Today's problem was a surface that asks for two things at once. The target was an MBL fold metallo-hydrolase from a Planctomycetota bacterium, and the binder was a 93-residue minibinder. Every structure and every binding effect I describe was computed, not measured, and any of them could be wrong.

Target sequence: MALAIETFILGDFQTNCFVLWDDADLTKTCWIVDCSYNPEPMLDFIEQRGFKPALCILTHCHCDHVAGLAKMRRRLGPVNILCHRAEKDFNEDPNLNLSVFIPPAVSAPPPDACLNGGEMLELGQFYFRIVPTPGHSPGGITLWCPEASVAIVGDTLFAGSMGRIDFPTSNRDDMHRTLHEVLLRLPDTTVIHPGHGAATTIGRERAMNSFLRPNAF
Starting binder sequence: DDDVDFDDVRDRMRRYLDSDDDDADVEEFVDFDDLVDVVVYLLRAQGFFDDDDDDDDQRAVARAFLEIIFHPPTPQGRIFIRAYIRRLARRLE

The target's site has a greasy middle: Val100 and Phe101 on a helix, then Ile102, Pro103, Phe13 and Phe167 on loops. Charged residues sit around it, with Asp12 on one side and Arg164 and Asp166 on another. A binder has to cover the grease without stranding those charges or the exposed backbone polar groups.

The starting design met this surface with helices 2, 3 and 4 and the loop after helix 2. In each variant below, substitutions were made on the best design so far, which I call the parent.

## Leu42Asn with Phe48Tyr

Both positions faced the target's helix and the loop after it. Leu42, on the binder's helix 2, only brushed the target's Pro103. Phe48, in the loop that follows, packed against Val100.

Where Leu42Asn and Phe48Tyr were made together, this binder's predicted affinity climbed by a large margin, and the pair became the new parent.

The Asn42 side chain hydrogen-bonded to the backbone of the target's Val100 and packed on Pro103, while Tyr48 covered both Val100 and Phe101. The binder's Arg86 also gained a salt bridge with Asp12. A likely reason is that a polar amide suited exposed backbone better than leucine did, but the pair was tested together and the credit can't be divided.

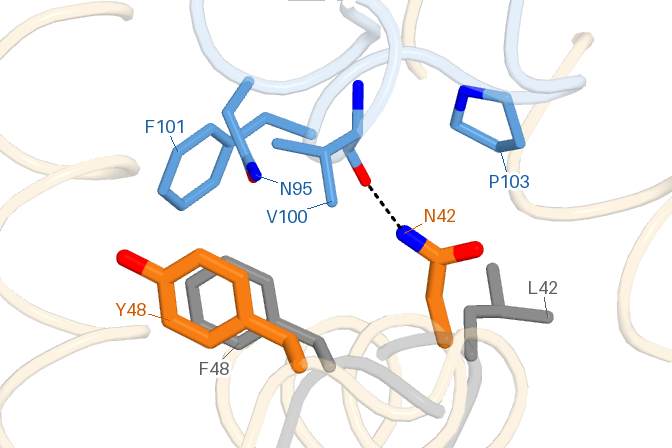
Leu42Asn and Phe48Tyr near the target's Asn95, Val100, Phe101 and Pro103, with old side chains in gray, new ones in orange and target residues in blue. Here and below, any dashes link polar atoms that lie close in one sampled model; only those that persist from model to model count as bonds in the text.

## Tyr48Trp with Arg87Val

Tyr48 lay on the target's Val100 and Phe101. Arg87, on the binder's helix 4, was busier: a salt bridge with Asp12, packing on Phe13, Tyr37 and Pro103, and a side-chain hydrogen bond to the backbone of Pro103.

For the Tyr48Trp and Arg87Val variant, the interface with the target was predicted to bind far worse, so the parent stayed.

Trp48 packed on Asn95 and Val100 but no longer on Phe101. Val87 kept some packing on Asp12 and Pro103 without the salt bridge or the hydrogen bond, and Asn42 lost its bond to the Val100 backbone. Valine can't replace arginine's charge, which may have contributed, but the tryptophan could equally be to blame.

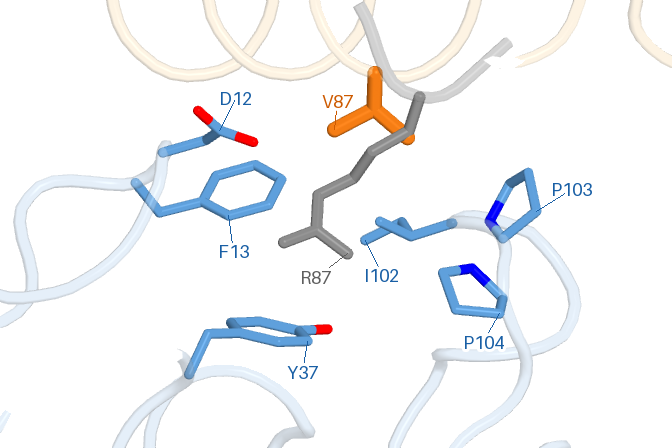
Arg87Val near the target's Asp12, Phe13, Tyr37, Ile102 and Pro103.

## Phe80Leu with Ala83Asn

These two sat a helical turn apart on helix 4. Phe80 packed on the target's Phe13, Ile102 and Phe167, and Ala83 fitted against Asp12 and Phe13.

We looked at Phe80Leu with Ala83Asn next. Predicted call: strongly reduces binding. The parent was kept.

The model gave no trustworthy placement for this variant, so there were no new contacts to compare. Leucine lacks the aromatic ring that had rested among the target's greasy residues, and asparagine is larger and more polar than alanine. Either could have hurt.

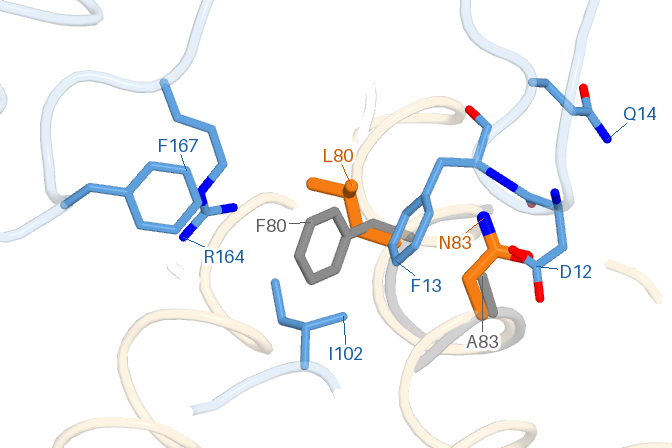
Phe80Leu and Ala83Asn, laid onto the parent's pose, near the target's Asp12, Phe13, Ile102 and Phe167.

## Tyr84Arg

This was a single substitution in the middle of helix 4, where Tyr84 packed on the target's Ile102.

Entry Tyr84Arg, predicted effect: strongly unfavorable for binding. Tyrosine remained in the parent.

Again the model didn't commit to a pose, so what the arginine would touch is unknown. My inference is simple: a positive charge is a poor replacement for an aromatic ring against a greasy isoleucine.

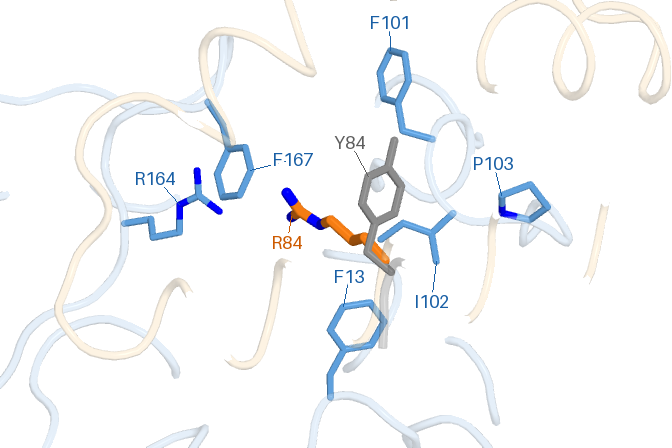
Tyr84Arg near the target's Phe101, Ile102, Pro103 and Phe167.

## Phe65Tyr with Ile68Ala

We then moved to helix 3. Phe65 packed on the target's Phe101. Ile68 packed on Asp166, and its backbone, not its side chain, hydrogen-bonded to Arg164.

Where Phe65Tyr and Ile68Ala were made, this binder's affinity was predicted to slip badly, and the parent stood.

No reliable pose came back. Tyrosine puts a polar hydroxyl on a ring that had met a greasy partner, and alanine gives up most of isoleucine's packing surface. Both are plausible costs, but this variant can't rank them.

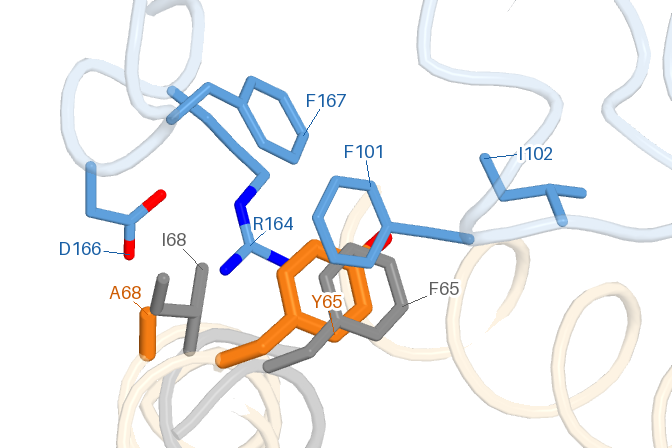
Phe65Tyr and Ile68Ala near the target's Phe101, Arg164, Asp166 and Phe167.

## Arg87Met

Here position 87 was changed on its own. In the parent, Arg87 still held its salt bridge with the target's Asp12, its packing on Phe13, Tyr37 and Pro103, and its hydrogen bond to the Pro103 backbone.

For the Arg87Met variant, the interface with the target was predicted to bind far worse. The arginine stayed.

With no dependable pose, we couldn't see which contacts survived. Methionine is long and flexible but uncharged, so it can't pair with Asp12. In this parent, that lost charge is the leading suspect.

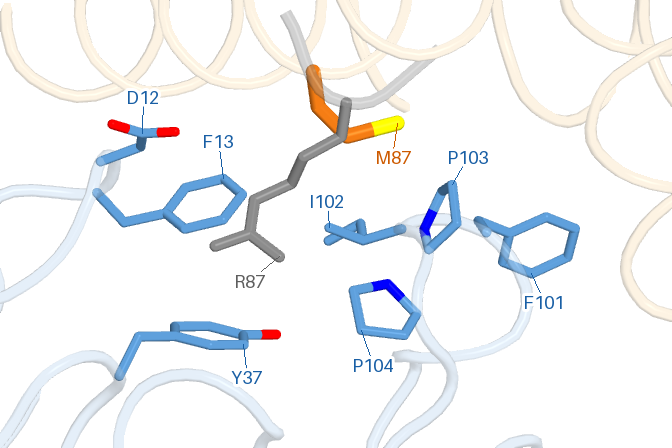
Arg87Met near the target's Asp12, Phe13, Tyr37 and Pro103.

## Arg91Gly

Arg91 sat near the end of the binder's helix 4, where it made only a glancing contact with the target's Pro103.

We looked at Arg91Gly by itself. Predicted call: reduces binding, plainly though not drastically. The parent didn't change.

Gly91 had no steady contact with the target, while Tyr84 picked up a side-chain hydrogen bond to the backbone of Phe101. The contacts alone don't account for the drop. Glycine is flexible and tends to loosen helices, so the cost may have been to the binder's own shape.

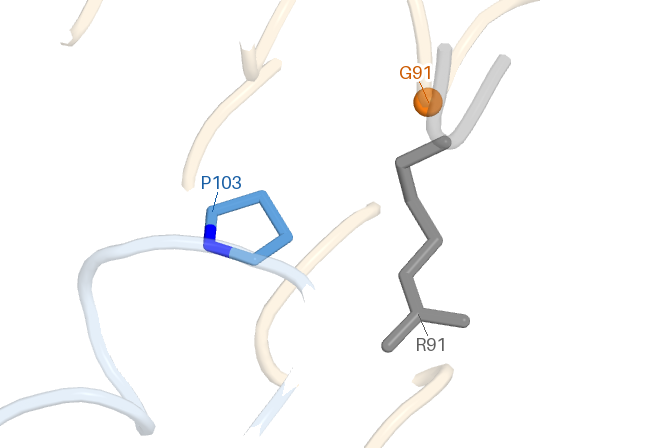
Arg91Gly near the target's Pro103.

## Asn42Asp with Ile68Val

Asn42 was hydrogen-bonding to the Val100 backbone and packing on Pro103. Ile68 packed on Asp166, with its backbone bonded to Arg164.

Entry Asn42Asp with Ile68Val, predicted effect: strongly unfavorable for binding. Neither substitution was carried forward.

The pose was too uncertain to read. Aspartate is close to asparagine in size but trades a neutral amide for a negative charge, which may have spoiled the match to the backbone. Valine is only slightly smaller than isoleucine, though its share of the loss remains unknown.

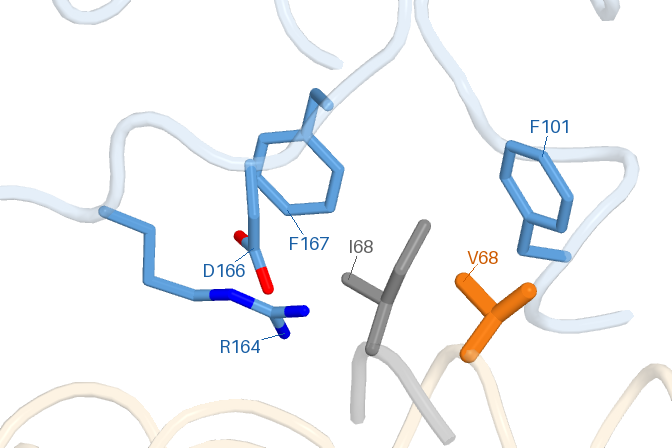
Ile68Val near the target's Phe101, Arg164, Asp166 and Phe167.

## Val61Ile with Ile68Phe

Both changes were on helix 3, and both kept the side chains nonpolar. Val61 just grazed the target's Phe101, while Ile68 had its usual packing on Asp166 and its backbone bond to Arg164.

Where Val61Ile and Ile68Phe were made, this binder's predicted affinity slipped, by a moderate amount, and the parent was retained.

Phe68 kept both of the contacts isoleucine had made, and Ile61 no longer touched the target steadily. That is little to explain a loss. Perhaps the added bulk fitted poorly, but the contacts don't show it.

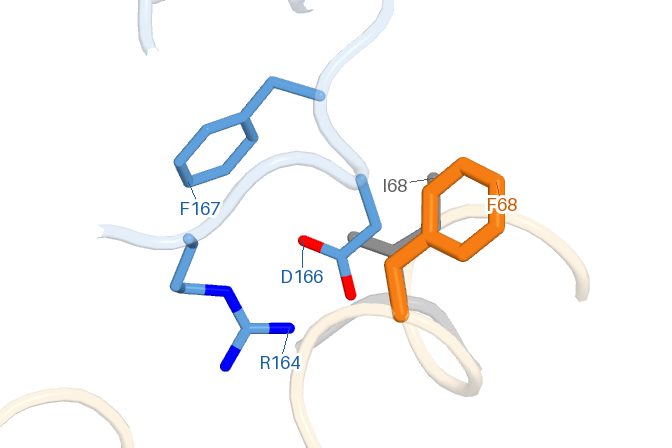
Ile68Phe near the target's Arg164, Asp166 and Phe167.

## Ile69Met

Next door to Ile68, Ile69 made only light contact with the target's Arg164 and Phe167. This substitution was made alone.

For the Ile69Met variant, the interface with the target was predicted to bind better, and methionine entered the parent.

Met69 packed properly on Phe167, and the binder's Phe65 now reached that residue too. A longer, flexible, nonpolar side chain probably covered the target's aromatic ring more fully than isoleucine could.

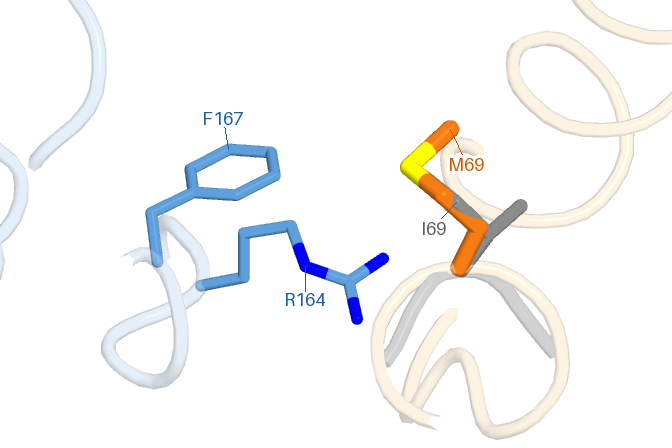
Ile69Met near the target's Arg164 and Phe167.

## Tyr48Ile with Ile79Pro

Tyr48 was packing on the target's Val100 and Phe101. Ile79, on helix 4, rested on Phe13 and Gln14.

We looked at Tyr48Ile with Ile79Pro. Predicted call: strongly reduces binding. The parent was unchanged.

There was no credible pose to inspect. Isoleucine removes the aromatic ring at position 48, and proline commonly disrupts a helix when placed inside one. The second is an obvious hazard, but the variant doesn't separate them.

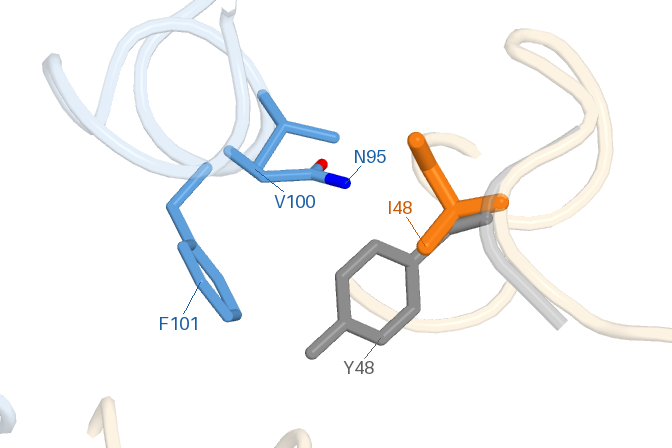
Tyr48Ile, laid onto the parent's pose, near the target's Asn95, Val100 and Phe101.

## Leu43Ser with Pro73Ile

Leu43, on helix 2, packed on the target's Val100 and Phe101. Pro73, in the loop before helix 4, touched Phe211, farther out.

Entry Leu43Ser with Pro73Ile, predicted effect: strongly unfavorable for binding. Both original residues stayed.

Ser43 reached only Phe101, while Ile73 still packed on Phe211. Asn42 lost its hydrogen bond to the Val100 backbone, although Arg90 gained a salt bridge with Asp12. Serine is small and polar, so it likely left the grease poorly covered; the proline change may have added to the damage.

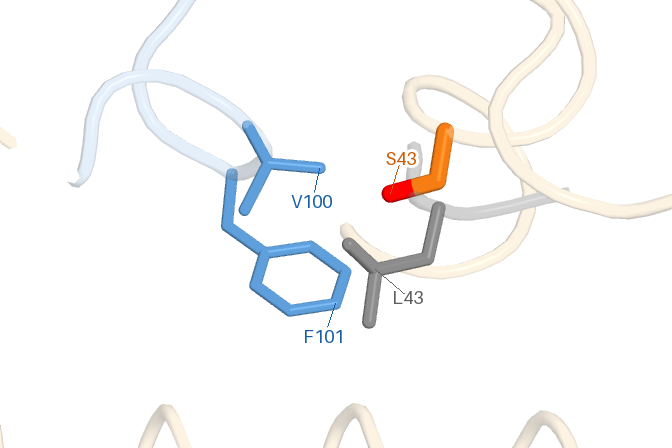
Leu43Ser near the target's Val100 and Phe101.

## Ile68Asn

Position 68 came back, this time alone. Ile68 now packed on both Asp166 and Phe167 of the target, with its backbone still bonded to Arg164.

Where Ile68Asn was made, this binder's affinity was predicted to be about preserved. With no clear gain, isoleucine stayed in the parent.

Asn68 packed on Asp166 only; the backbone bond to Arg164 was gone, and so was Arg86's salt bridge with Asp12. On paper that looks like a loss, and the contacts don't explain why the prediction held level. Evidently this position tolerated a polar side chain.

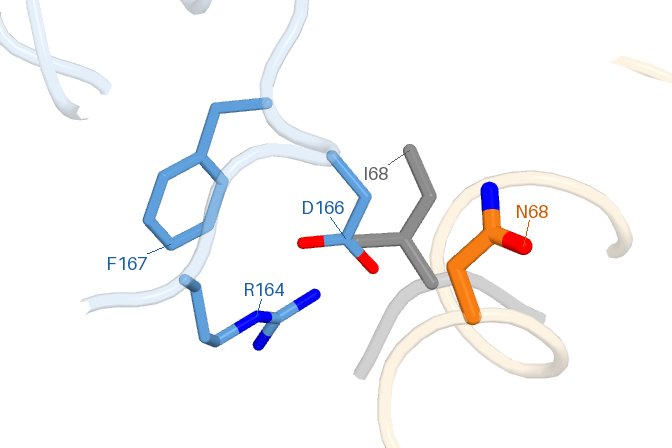
Ile68Asn near the target's Arg164, Asp166 and Phe167.

## Gln46Asn with Phe65Trp

Gln46, on helix 2, packed on the target's Val100 and hydrogen-bonded to its backbone through the side chain. Phe65 packed on Phe101, Ile102 and Phe167.

For the Gln46Asn and Phe65Trp variant, the interface with the target was predicted to bind better, and both substitutions joined the parent.

Asn46 kept its predecessor's hydrogen bond and packing, and Trp65 covered the same three residues. Tryptophan's larger aromatic surface may have covered them more fully, but asparagine's share can't be ruled out.

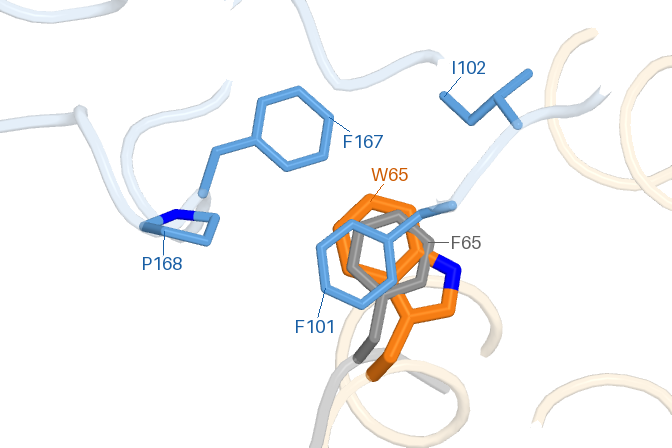
Phe65Trp near the target's Phe101, Ile102, Phe167 and Pro168.

## Pro72Asp with Arg87Ala

Pro72 barely met the target's Arg164. Arg87 held its salt bridge with Asp12, packed on Phe13, Tyr37 and Pro103, and hydrogen-bonded to Tyr37 and the Pro103 backbone.

We looked at Pro72Asp with Arg87Ala. Predicted call: enhances binding. Both became part of the parent.

Asp72 touched Arg164 as lightly as proline had, and Ala87 kept only Pro103. Elsewhere, Arg90 took up a salt bridge with Asp12 and Gln76 hydrogen-bonded to His196. Arg90 may have covered for the missing charge, which would explain why losing Arg87 was affordable here and not in the earlier parent. That remains an inference, because Pro72Asp came along too.

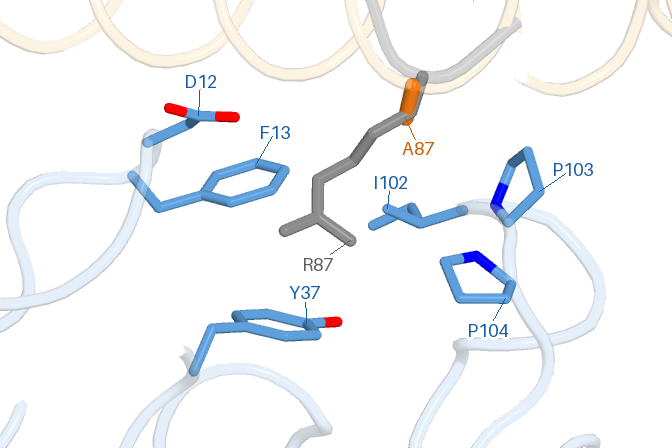
Arg87Ala near the target's Asp12, Phe13, Tyr37 and Pro103.

## Asp2Gly with Tyr48Phe

Asp2, near the start of the chain, had no steady contact with the target. Tyr48 was still packing on Val100 and Phe101.

Entry Asp2Gly with Tyr48Phe, predicted effect: about neutral for binding. The parent kept its aspartate and tyrosine.

Phe48 packed on the same two residues, and Gly2 stayed clear of the target. The likely reading is that position 48 relied on its aromatic ring more than on the hydroxyl.

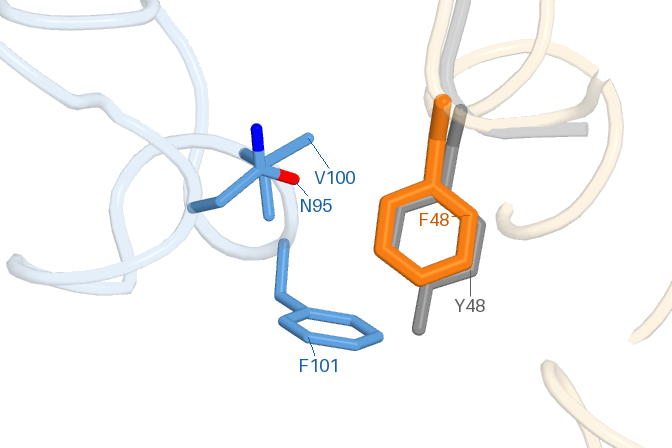
Tyr48Phe near the target's Asn95, Val100 and Phe101.

## Ile79Lys with Leu88Ile

Both positions were on helix 4. Ile79 packed on the target's Gln14, and Leu88 packed on Pro103.

Where Ile79Lys and Leu88Ile were made, this binder's predicted affinity slipped a long way, and the parent was kept.

Lys79 hardly met Gln14, while Ile88 still packed on Pro103. Gln76 lost its contacts with His196, and Arg86 packed on Asp12 without its salt bridge. Swapping a nonpolar side chain for a charged one at 79 is the likelier cause, though the two weren't tested apart.

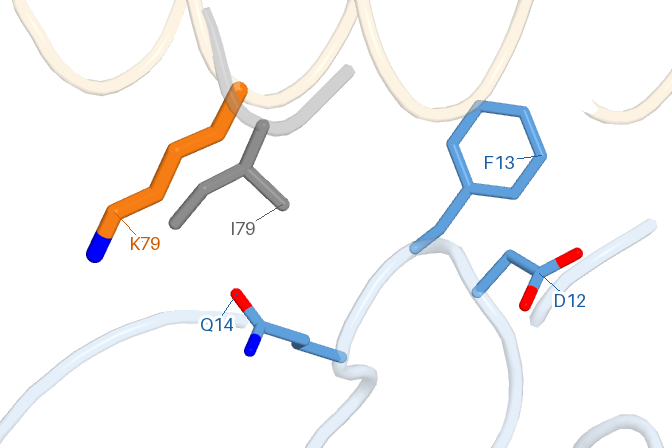
Ile79Lys near the target's Asp12, Phe13 and Gln14.

## The design that came through

The best design overall was the parent from Pro72Asp with Arg87Ala, predicted to bind far better than the start. It carried Leu42Asn, Gln46Asn, Phe48Tyr, Phe65Trp, Ile69Met, Pro72Asp and Arg87Ala.

Final binder sequence: DDDVDFDDVRDRMRRYLDSDDDDADVEEFVDFDDLVDVVVYNLRANGYFDDDDDDDDQRAVARAWLEIMFHDPTPQGRIFIRAYIRALARRLE

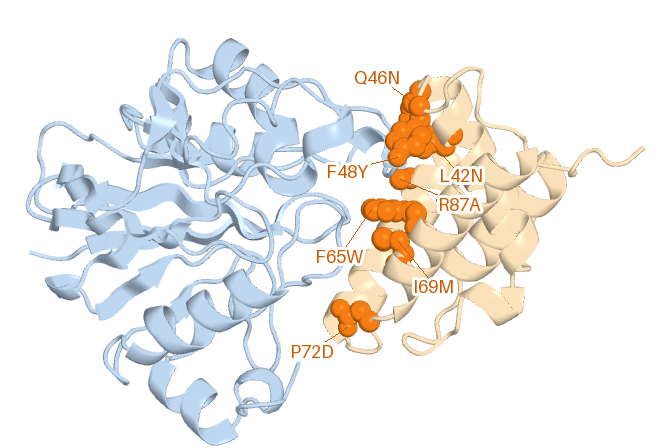
The whole final complex, with the target in pale blue, the binder in pale orange and the side chains that differ from the start as orange spheres.

## What this target wants from a binder

For the greasy middle, the predictions favored broad nonpolar and aromatic cover. Position 48 did well with tyrosine or phenylalanine; tryptophan and isoleucine appeared only in losing pairs. Tryptophan at 65 and leucine at 43 fit the same picture, though neither was tested alone. Tyr84 had firmer support, since arginine there failed by itself, as did methionine at 69, which succeeded by itself against Phe167. Phe80 and Ala83 are best left alone, as is nonpolar Ile79, where proline and lysine both sat in losing pairs.

At the exposed backbone of Val100, the predictions favored small neutral amides at 42 and 46, with aspartate at 42 a doubtful choice.

Asp12 wants a positive partner, but not necessarily from one fixed position. Arg87 looked essential until a later parent did without it, with Arg86 and Arg90 both pairing with Asp12. So keep arginines at 86 and 90, and judge 87 in context. Position 68 was similarly nuanced: asparagine was tolerated alone, while alanine, valine and phenylalanine all came in losing pairs.

Above all, avoid putting charge against the grease, and avoid glycine or proline within helix 4.